A helical minibinder against a MerR family transcriptional regulator

A phenylalanine stands out from a helix of the target, a MerR family transcriptional regulator from the Terrabacteria group. Around its ring lies a site that includes an isoleucine, a threonine-bearing loop and several arginines. The starting design, a minibinder of 69 residues, meets this surface with its first and third helices.

Target sequence: MATERLDTEPMHVLTPPGSMPPERLYMTGDLRALTGLTRTHMDFYLREGIVQPTLRTESGYLLFDAAELETLRAVLRWREEGIAIREIRGRLGRPAAH

Starting binder: PPLSEEEEDAMADAVMDFFMLMERYFKAGNAEEFERQYKRRLRKASPEAQKEMREAYEEFERMVRERRQ

Predicted structure:
């Protein structure tokens, strides 16, 4: 006996079929505030494919989930340990885009 | 011609080391060592790494101006 209740407020959150509930999503500025990275440092990681957005809005803004924040934190820790980018890419499974 | 994969890795390693070092000196407020290390690393860097380093330097300059209010 399925409920007929539609949550139809202007969110357009139709019945989300099998999708995960929204988790905290971060913009690049949020990640920078949480990690202390400069914008140019973050932009470099994005261009190198070390950090990857979870989602992209229709307007082109990048969004990152909590797992990606933890990935960024791990990368920063590995660089503090002197781990080369080739090894980092291997650990992440994120090869260079040639 | 595009960089080889090995050249890309070397450039990226140099740039990542640069970011960490400059951010460390910047946070410590050591302006003299910050400038010395910037010039030293810029001089030795490939053209591709230099582009990244100059963009980063411009951002650090903006942050300094914001702190002087």
């Amino acid at each position: 006996m399925a409920t007929e209740r539609l949550d139809t407020e202007p969110m357009h959150v139709l019945t989300p079929p099998g999708s995960m509930p929204p988790e905290r999503l971060y913009m690049t500025g949020d990640l920078r505030a949480l990690t202390g990275l400069t914008r140019t440092h973050m932009d470099f990681y994005l261009r190198e494919g070390i950090v990857q957005p979870t989602l992209r809005t229709e307007s082109g803004y990048l969004l990152f989930d909590a797992a990606e924040l933890e990935t960024l934190r791990a990368v920063l820790r590995w660089r503090e340990e002197g781990i080369a980018i080739r090894e980092i890419r291997g650990r992440l499974g994120r090869p260079a885009a040639h | 011609p595009p960089l080889s994969e090995e050249e890309e890795d070397a450039m990226a390693d140099a740039v990542m080391d640069f970011f960490m070092l400059m951010e460390r000196y910047f946070k410590a407020g050591n302006a003299e060592e910050f400038e010395r290390q910037y010039k030293r690393r810029l001089r030795k860097a490939s053209p591709e790494a230099q582009k990244e380093m100059r963009e980063a330097y411009e951002e650090f300059e903006r942050m300094v101006r914001e702190r002087r209010q």

All structures and binding effects here are computed predictions, not experimental findings. Mutations are made in the binder, each time on the best design so far, and three-letter names denote target residues unless assigned to the binder.

The first mutant changes aspartate 13 to valine. The aspartate forms a salt bridge with Arg79, rests against Ala84 and Ile85, and hydrogen-bonds to the Ile85 backbone. Against the starting design, the mutant loses heavily on predicted affinity. No reliable bound structure emerges, probably because a valine side chain cannot accept the backbone's hydrogen bond.

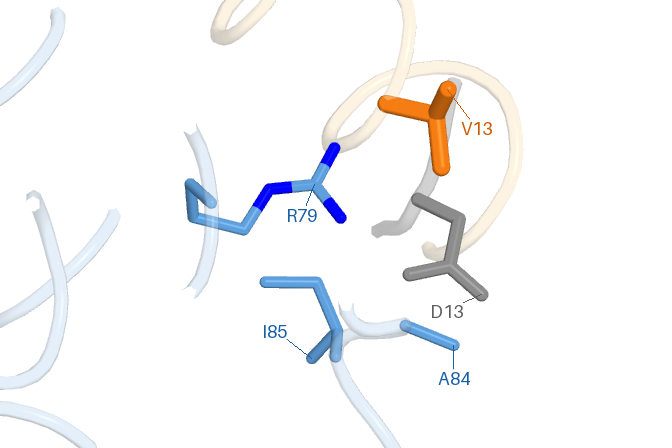
Aspartate 13 to valine beside Arg79, Ala84 and Ile85, with the old side chain gray, the new one orange and target residues blue. The close-ups each come from a single predicted structure, whose polar contacts are dashed; some don't hold up in repeat predictions, and the text doesn't count them.

The next mutant combines glutamate 23 to proline with alanine 56 to glutamine. The glutamate hydrogen-bonds to Thr38 and His41, while the alanine grazes Thr40. The predicted binding outlook is strongly negative. The binder cannot be placed with confidence. Proline may both remove hydrogen bonds and distort the first helix, though the glutamine could share the blame.

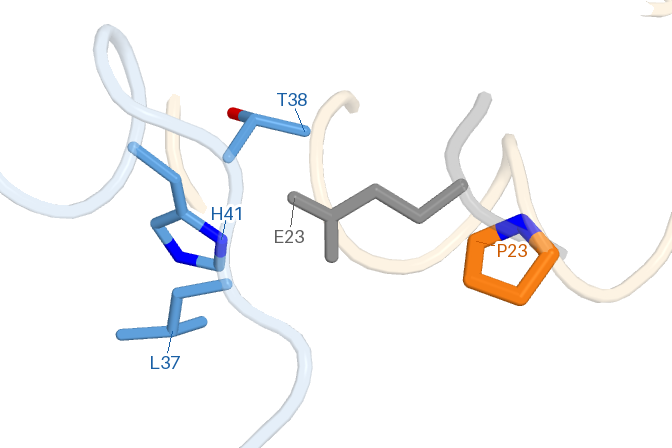
Glutamate 23 to proline, near Leu37, Thr38 and His41.

Methionine 16 to glutamine comes with lysine 27 to glutamine and glutamate 55 to glutamine. The methionine lies among Phe44, Tyr45, Arg79 and Ile85; the others skim Gly36 and Thr40, respectively. In this mutant, modelled binding is much weaker than in the starting design. Glutamine 16 hydrogen-bonds to Tyr45 but leaves Phe44 and Ile85, suggesting that an amide suits this greasy patch poorly.

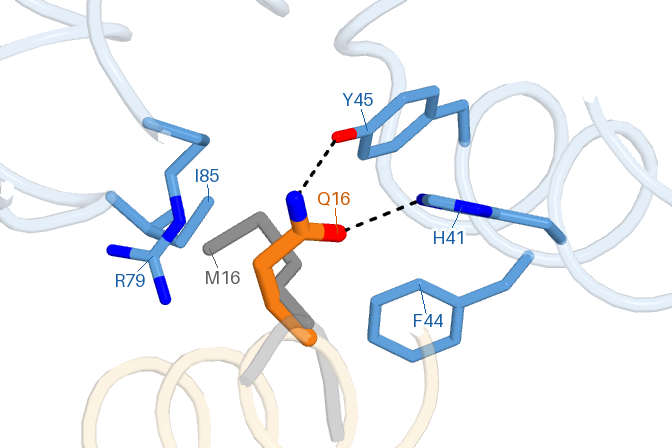
Methionine 16 to glutamine, among Phe44, Tyr45, Arg79 and Ile85.

Another mutant changes alanine 12 to arginine, aspartate 13 to tyrosine and phenylalanine 19 to glutamine. The alanine touches Phe44 and Ile85, the aspartate holds Arg79 and the Ile85 backbone, and the phenylalanine meets Thr40, His41 and Phe44. Compared with the start, predicted binding is far weaker. No dependable complex results, plausibly through crowding and lost nonpolar contact together.

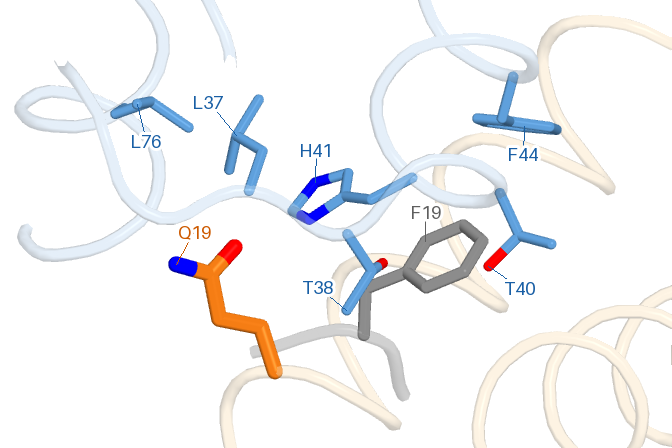
Phenylalanine 19 to glutamine, overlaid on the earlier design's pose near Thr40, His41 and Phe44.

Glutamate 6 to aspartate is paired with aspartate 13 to asparagine. The glutamate has no lasting partner, whereas the aspartate engages Arg79, Ala84 and Ile85. Against the starting design, the pair wins on predicted affinity and is carried forward. Aspartate 6 forms a salt bridge with Arg86. Asparagine 13 gives up the bridge to Arg79 but keeps the bond to the Ile85 backbone, so hydrogen bonding may matter more than charge there.

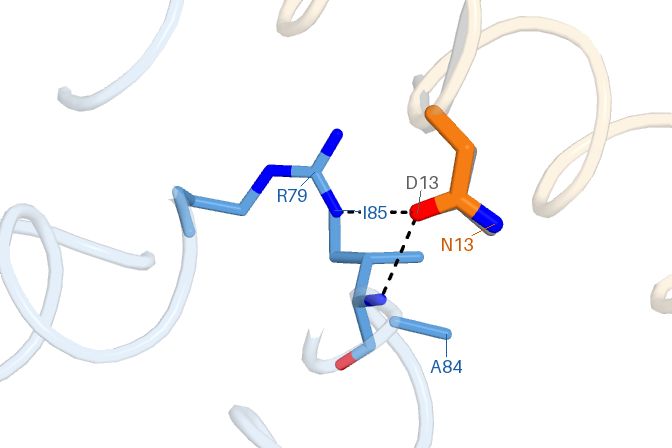
Aspartate 13 to asparagine, beside Arg79, Ala84 and Ile85.

Phenylalanine 19 to valine replaces the ring that lies against Thr40, His41 and Phe44. Relative to the best design so far, the computed binding outlook is sharply negative. Valine still meets Thr40 and His41 but misses Phe44, and is probably too short to fill the space.

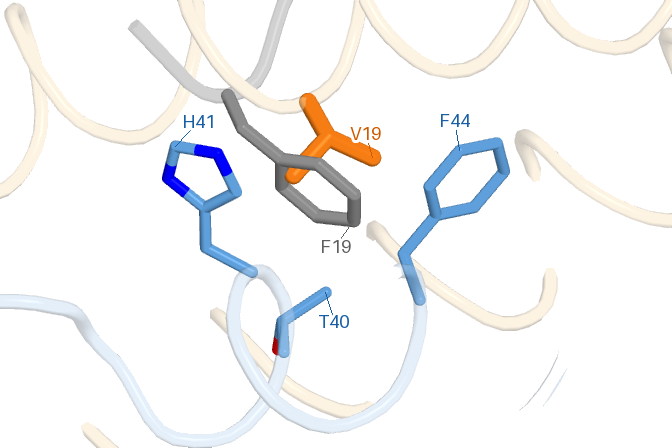
Phenylalanine 19 to valine, with Thr40, His41 and Phe44.

Glutamate 52 to arginine alters a third-helix residue that leans on Phe44 and forms a salt bridge with Arg47. In this mutant, binding is expected to be much weaker than in the best design so far. Contact with Phe44 survives, but a positive charge now sits beside Arg47, and repulsion is the likely cost.

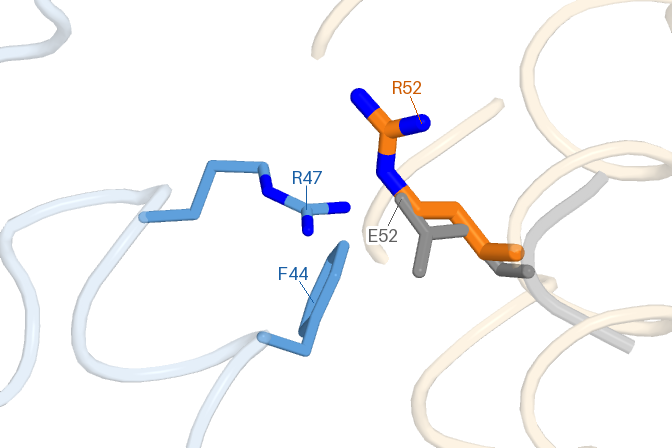
Glutamate 52 to arginine, next to Phe44 and Arg47.

Glutamate 8 to histidine changes a first-helix residue with no persistent target contact. Against the best design so far, the mutant wins on modelled affinity and is kept. The histidine hydrogen-bonds to Glu48 and nestles against it and His98. Offering an acidic residue a partner in place of another acid probably helps, even though the binder's Glu23 loses its hydrogen bonds to Thr38.

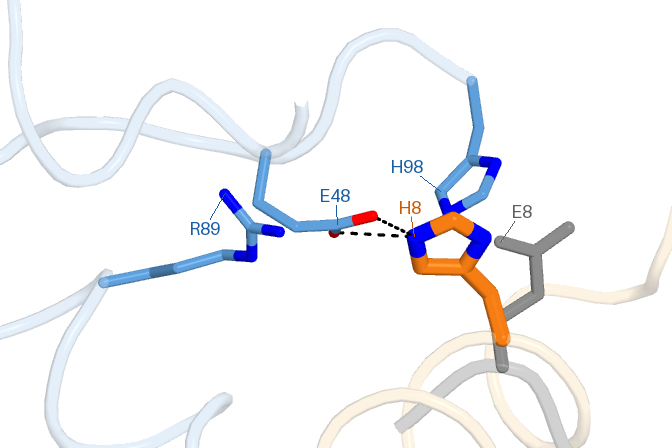
Glutamate 8 to histidine, with Glu48, Arg89 and His98.

Aspartate 9 to glycine accompanies glutamate 55 to arginine and alanine 56 to valine. The aspartate touches Ile85 and pairs with Arg86; the other two brush Thr40, and the glutamate also Arg47. The predicted binding outlook is markedly negative. The complex is too uncertain to read, but a lost salt bridge and a helix loosened by glycine could both contribute.

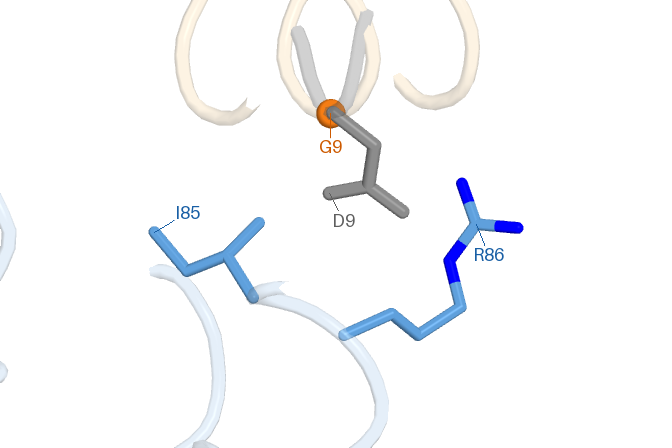
Aspartate 9 to glycine, beside Ile85 and Arg86.

The following mutant changes glutamate 5 to lysine, alanine 12 to isoleucine and asparagine 13 to alanine. The glutamate grazes Arg86, the alanine meets Phe44 and Ile85, and the asparagine bonds to the Ile85 backbone. Here, computed binding is weaker than in the best design so far. Isoleucine adds contact with Glu48, but position 13 loses its hydrogen bond and the binder's Asp9 trades Arg86 for Arg89. The polar losses may outweigh the added packing.

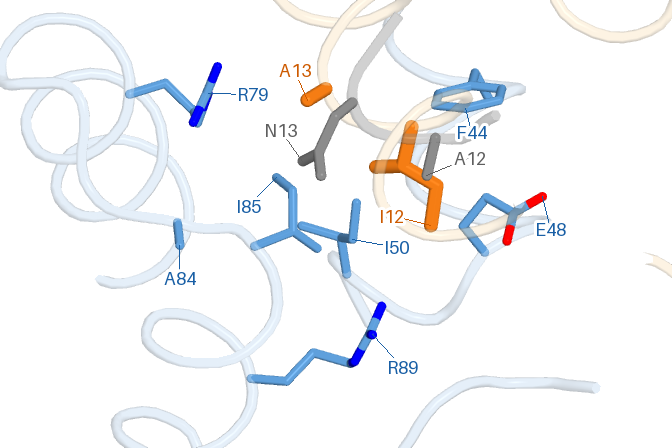
Alanine 12 to isoleucine and asparagine 13 to alanine, near Phe44, Glu48, Ala84 and Ile85.

Methionine 20 to arginine is joined by glutamate 55 to lysine. The methionine rests on Arg79 and Glu80, and the glutamate just reaches Thr40 and Arg47. Compared with the best design so far, predicted binding is about equivalent, and neither mutation is kept. Arginine 20 touches His41 and bridges to Glu80, while lysine 55 brings like charge near Arg47, so the effects may cancel.

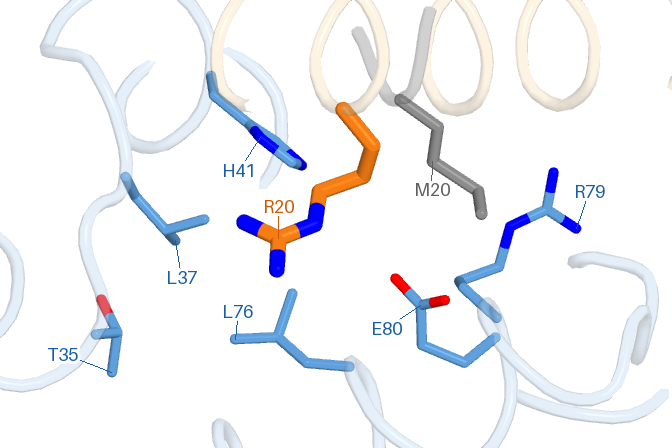
Methionine 20 to arginine, among His41, Arg79 and Glu80.

Phenylalanine 19 to arginine and glutamate 52 to lysine both replace neighbours of Phe44, the glutamate also being the partner of Arg47. Against the best design so far, this mutant loses badly on predicted affinity. No trustworthy arrangement is found, in keeping with the earlier costs of removing the ring and reversing this charge.

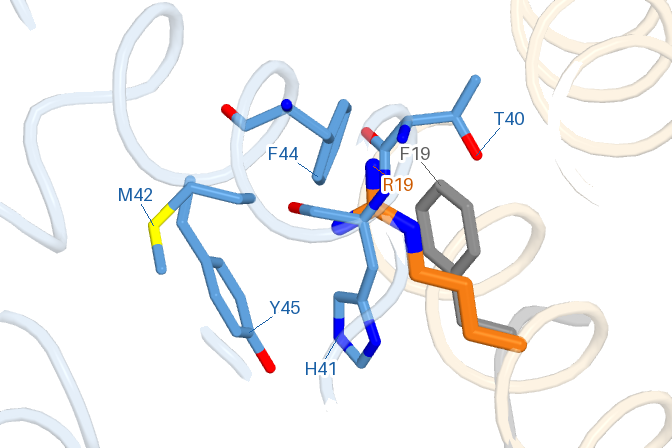
Phenylalanine 19 to arginine, overlaid on the earlier design's pose near Thr40, His41 and Phe44.

Aspartate 9 to lysine, phenylalanine 19 to valine and glutamate 59 to asparagine come together. The aspartate pairs with Arg86, the ring meets Phe44, and the glutamate hydrogen-bonds to Thr38, Thr40 and the backbone of Arg39 and Thr40. The modelled binding outlook is strongly negative. The binder's placement is unresolved. Valine 19 was damaging alone, so the other mutations cannot be judged.

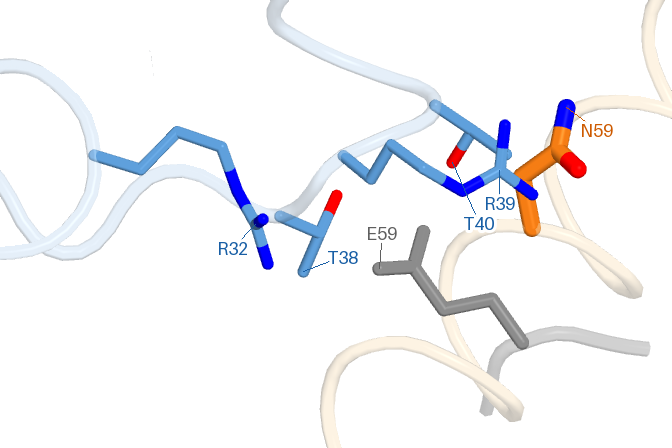
Glutamate 59 to asparagine, overlaid on the earlier design's pose near Arg32, Thr38, Arg39 and Thr40.

Methionine 16 to leucine is combined with tyrosine 25 to alanine and alanine 56 to glycine. The methionine now touches Tyr45, Arg79 and Ile85, the tyrosine has no regular target partner, and the alanine skims Thr40. In this mutant, predicted binding is stronger than in the best design so far, and all three mutations are retained. Leucine keeps the methionine's partners and adds Phe44, while the binder's Asn13 gains hydrogen bonds to Arg79. A snugger nonpolar fit is plausible, though the leucine is not tested alone.

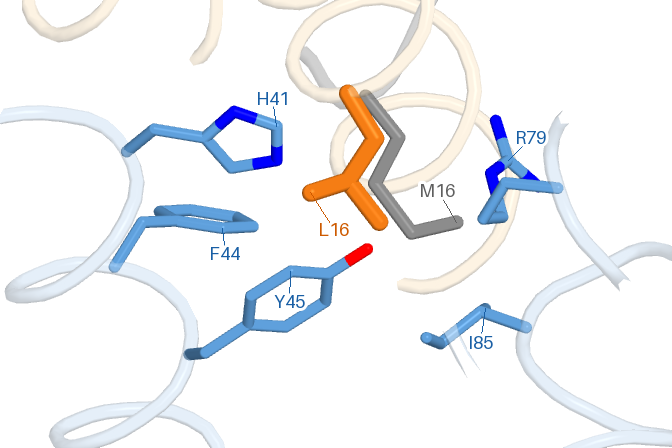
Methionine 16 to leucine, among Phe44, Tyr45, Arg79 and Ile85.

Methionine 20 to phenylalanine comes with lysine 27 to arginine. The methionine lies against Glu80, and the lysine makes no sustained contact. Compared with the best design so far, expected binding is roughly equivalent, and the pair is set aside. The ring meets His41, Leu76 and Arg79 instead of Glu80, apparently an even exchange, while arginine 27 stays free.

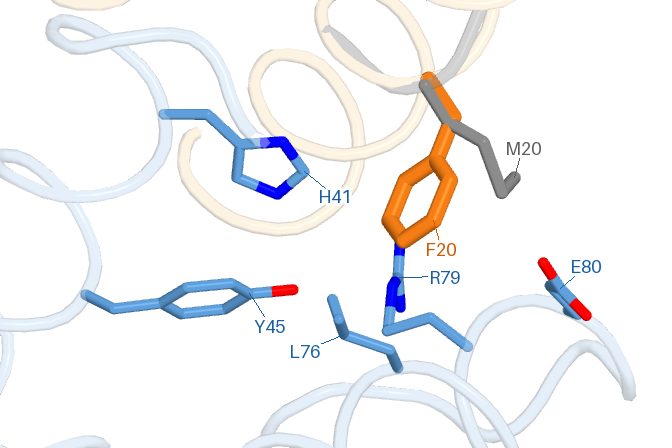
Methionine 20 to phenylalanine, near His41, Leu76, Arg79 and Glu80.

Glutamate 5 to leucine and glutamate 55 to tyrosine replace residues that only brush Arg86 and Thr40, respectively. Against the best design so far, the mutant roughly ties on computed affinity and is not adopted. The new side chains make equally faint contact, probably because both lie at the rim.

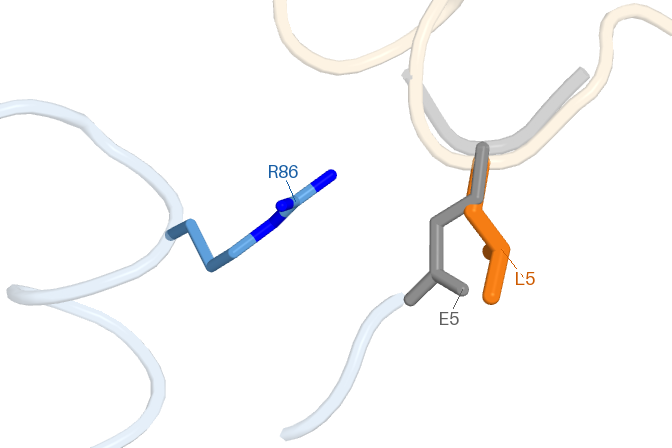
Glutamate 5 to leucine, beside Arg86.

Aspartate 9 to alanine accompanies glutamate 52 to valine and glutamate 59 to tyrosine. These acids form salt bridges with Arg86, Arg47 and Arg32, respectively. The predicted binding outlook is sharply negative. Valine still touches Phe44 and tyrosine hydrogen-bonds to Arg32, but the bridges vanish, as do the bonds to the Arg39 and Thr40 backbone. Their combined loss is the likely cause.

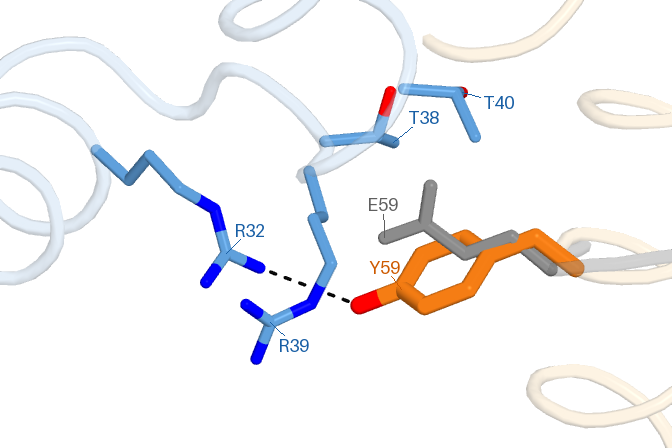
Glutamate 59 to tyrosine, with Arg32, Thr38, Arg39 and Thr40.

The best design overall carries glutamate 6 to aspartate, glutamate 8 to histidine, aspartate 13 to asparagine, methionine 16 to leucine, tyrosine 25 to alanine and alanine 56 to glycine. Its interface is modelled with confidence, and it is predicted to bind far better than the start.

Final binder: PPLSEDEHDAMANAVLDFFMLMERAFKAGNAEEFERQYKRRLRKASPEAQKEMREGYEEFERMVRERRQ

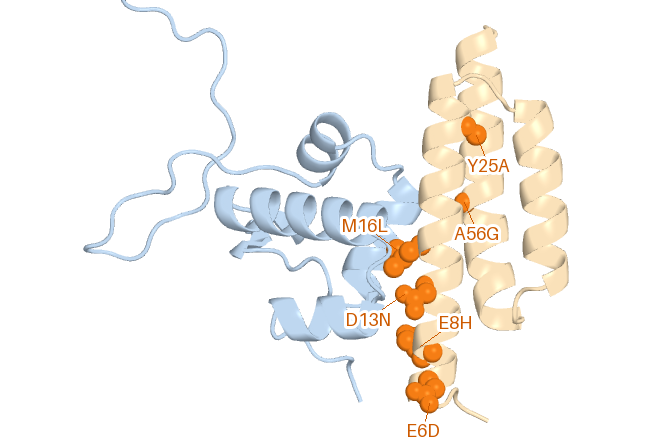
The final complex, with the target pale blue, the binder pale orange and side chains that differ from the start as orange spheres.

For this target, the predictions favor a nonpolar helical face around Phe44, with leucine at binder position 16 and a phenylalanine ring at 19. They also favor a small hydrogen-bond acceptor at binder position 13 for the Ile85 backbone, and histidine at 8 for Glu48. Acids suit the surrounding arginines, most clearly the binder's Glu52 opposite Arg47; support for the binder's Asp6, Asp9 and Glu59, and for its Glu23 beside Thr38 and His41, comes only from combined mutations. Binder positions 5, 20, 27 and 55 appear tolerant. The predictions argue against positive charge at position 52, short or polar replacements at 16 and 19, nonpolar residues at 13 and, less certainly, proline or glycine along the binding face of the first helix.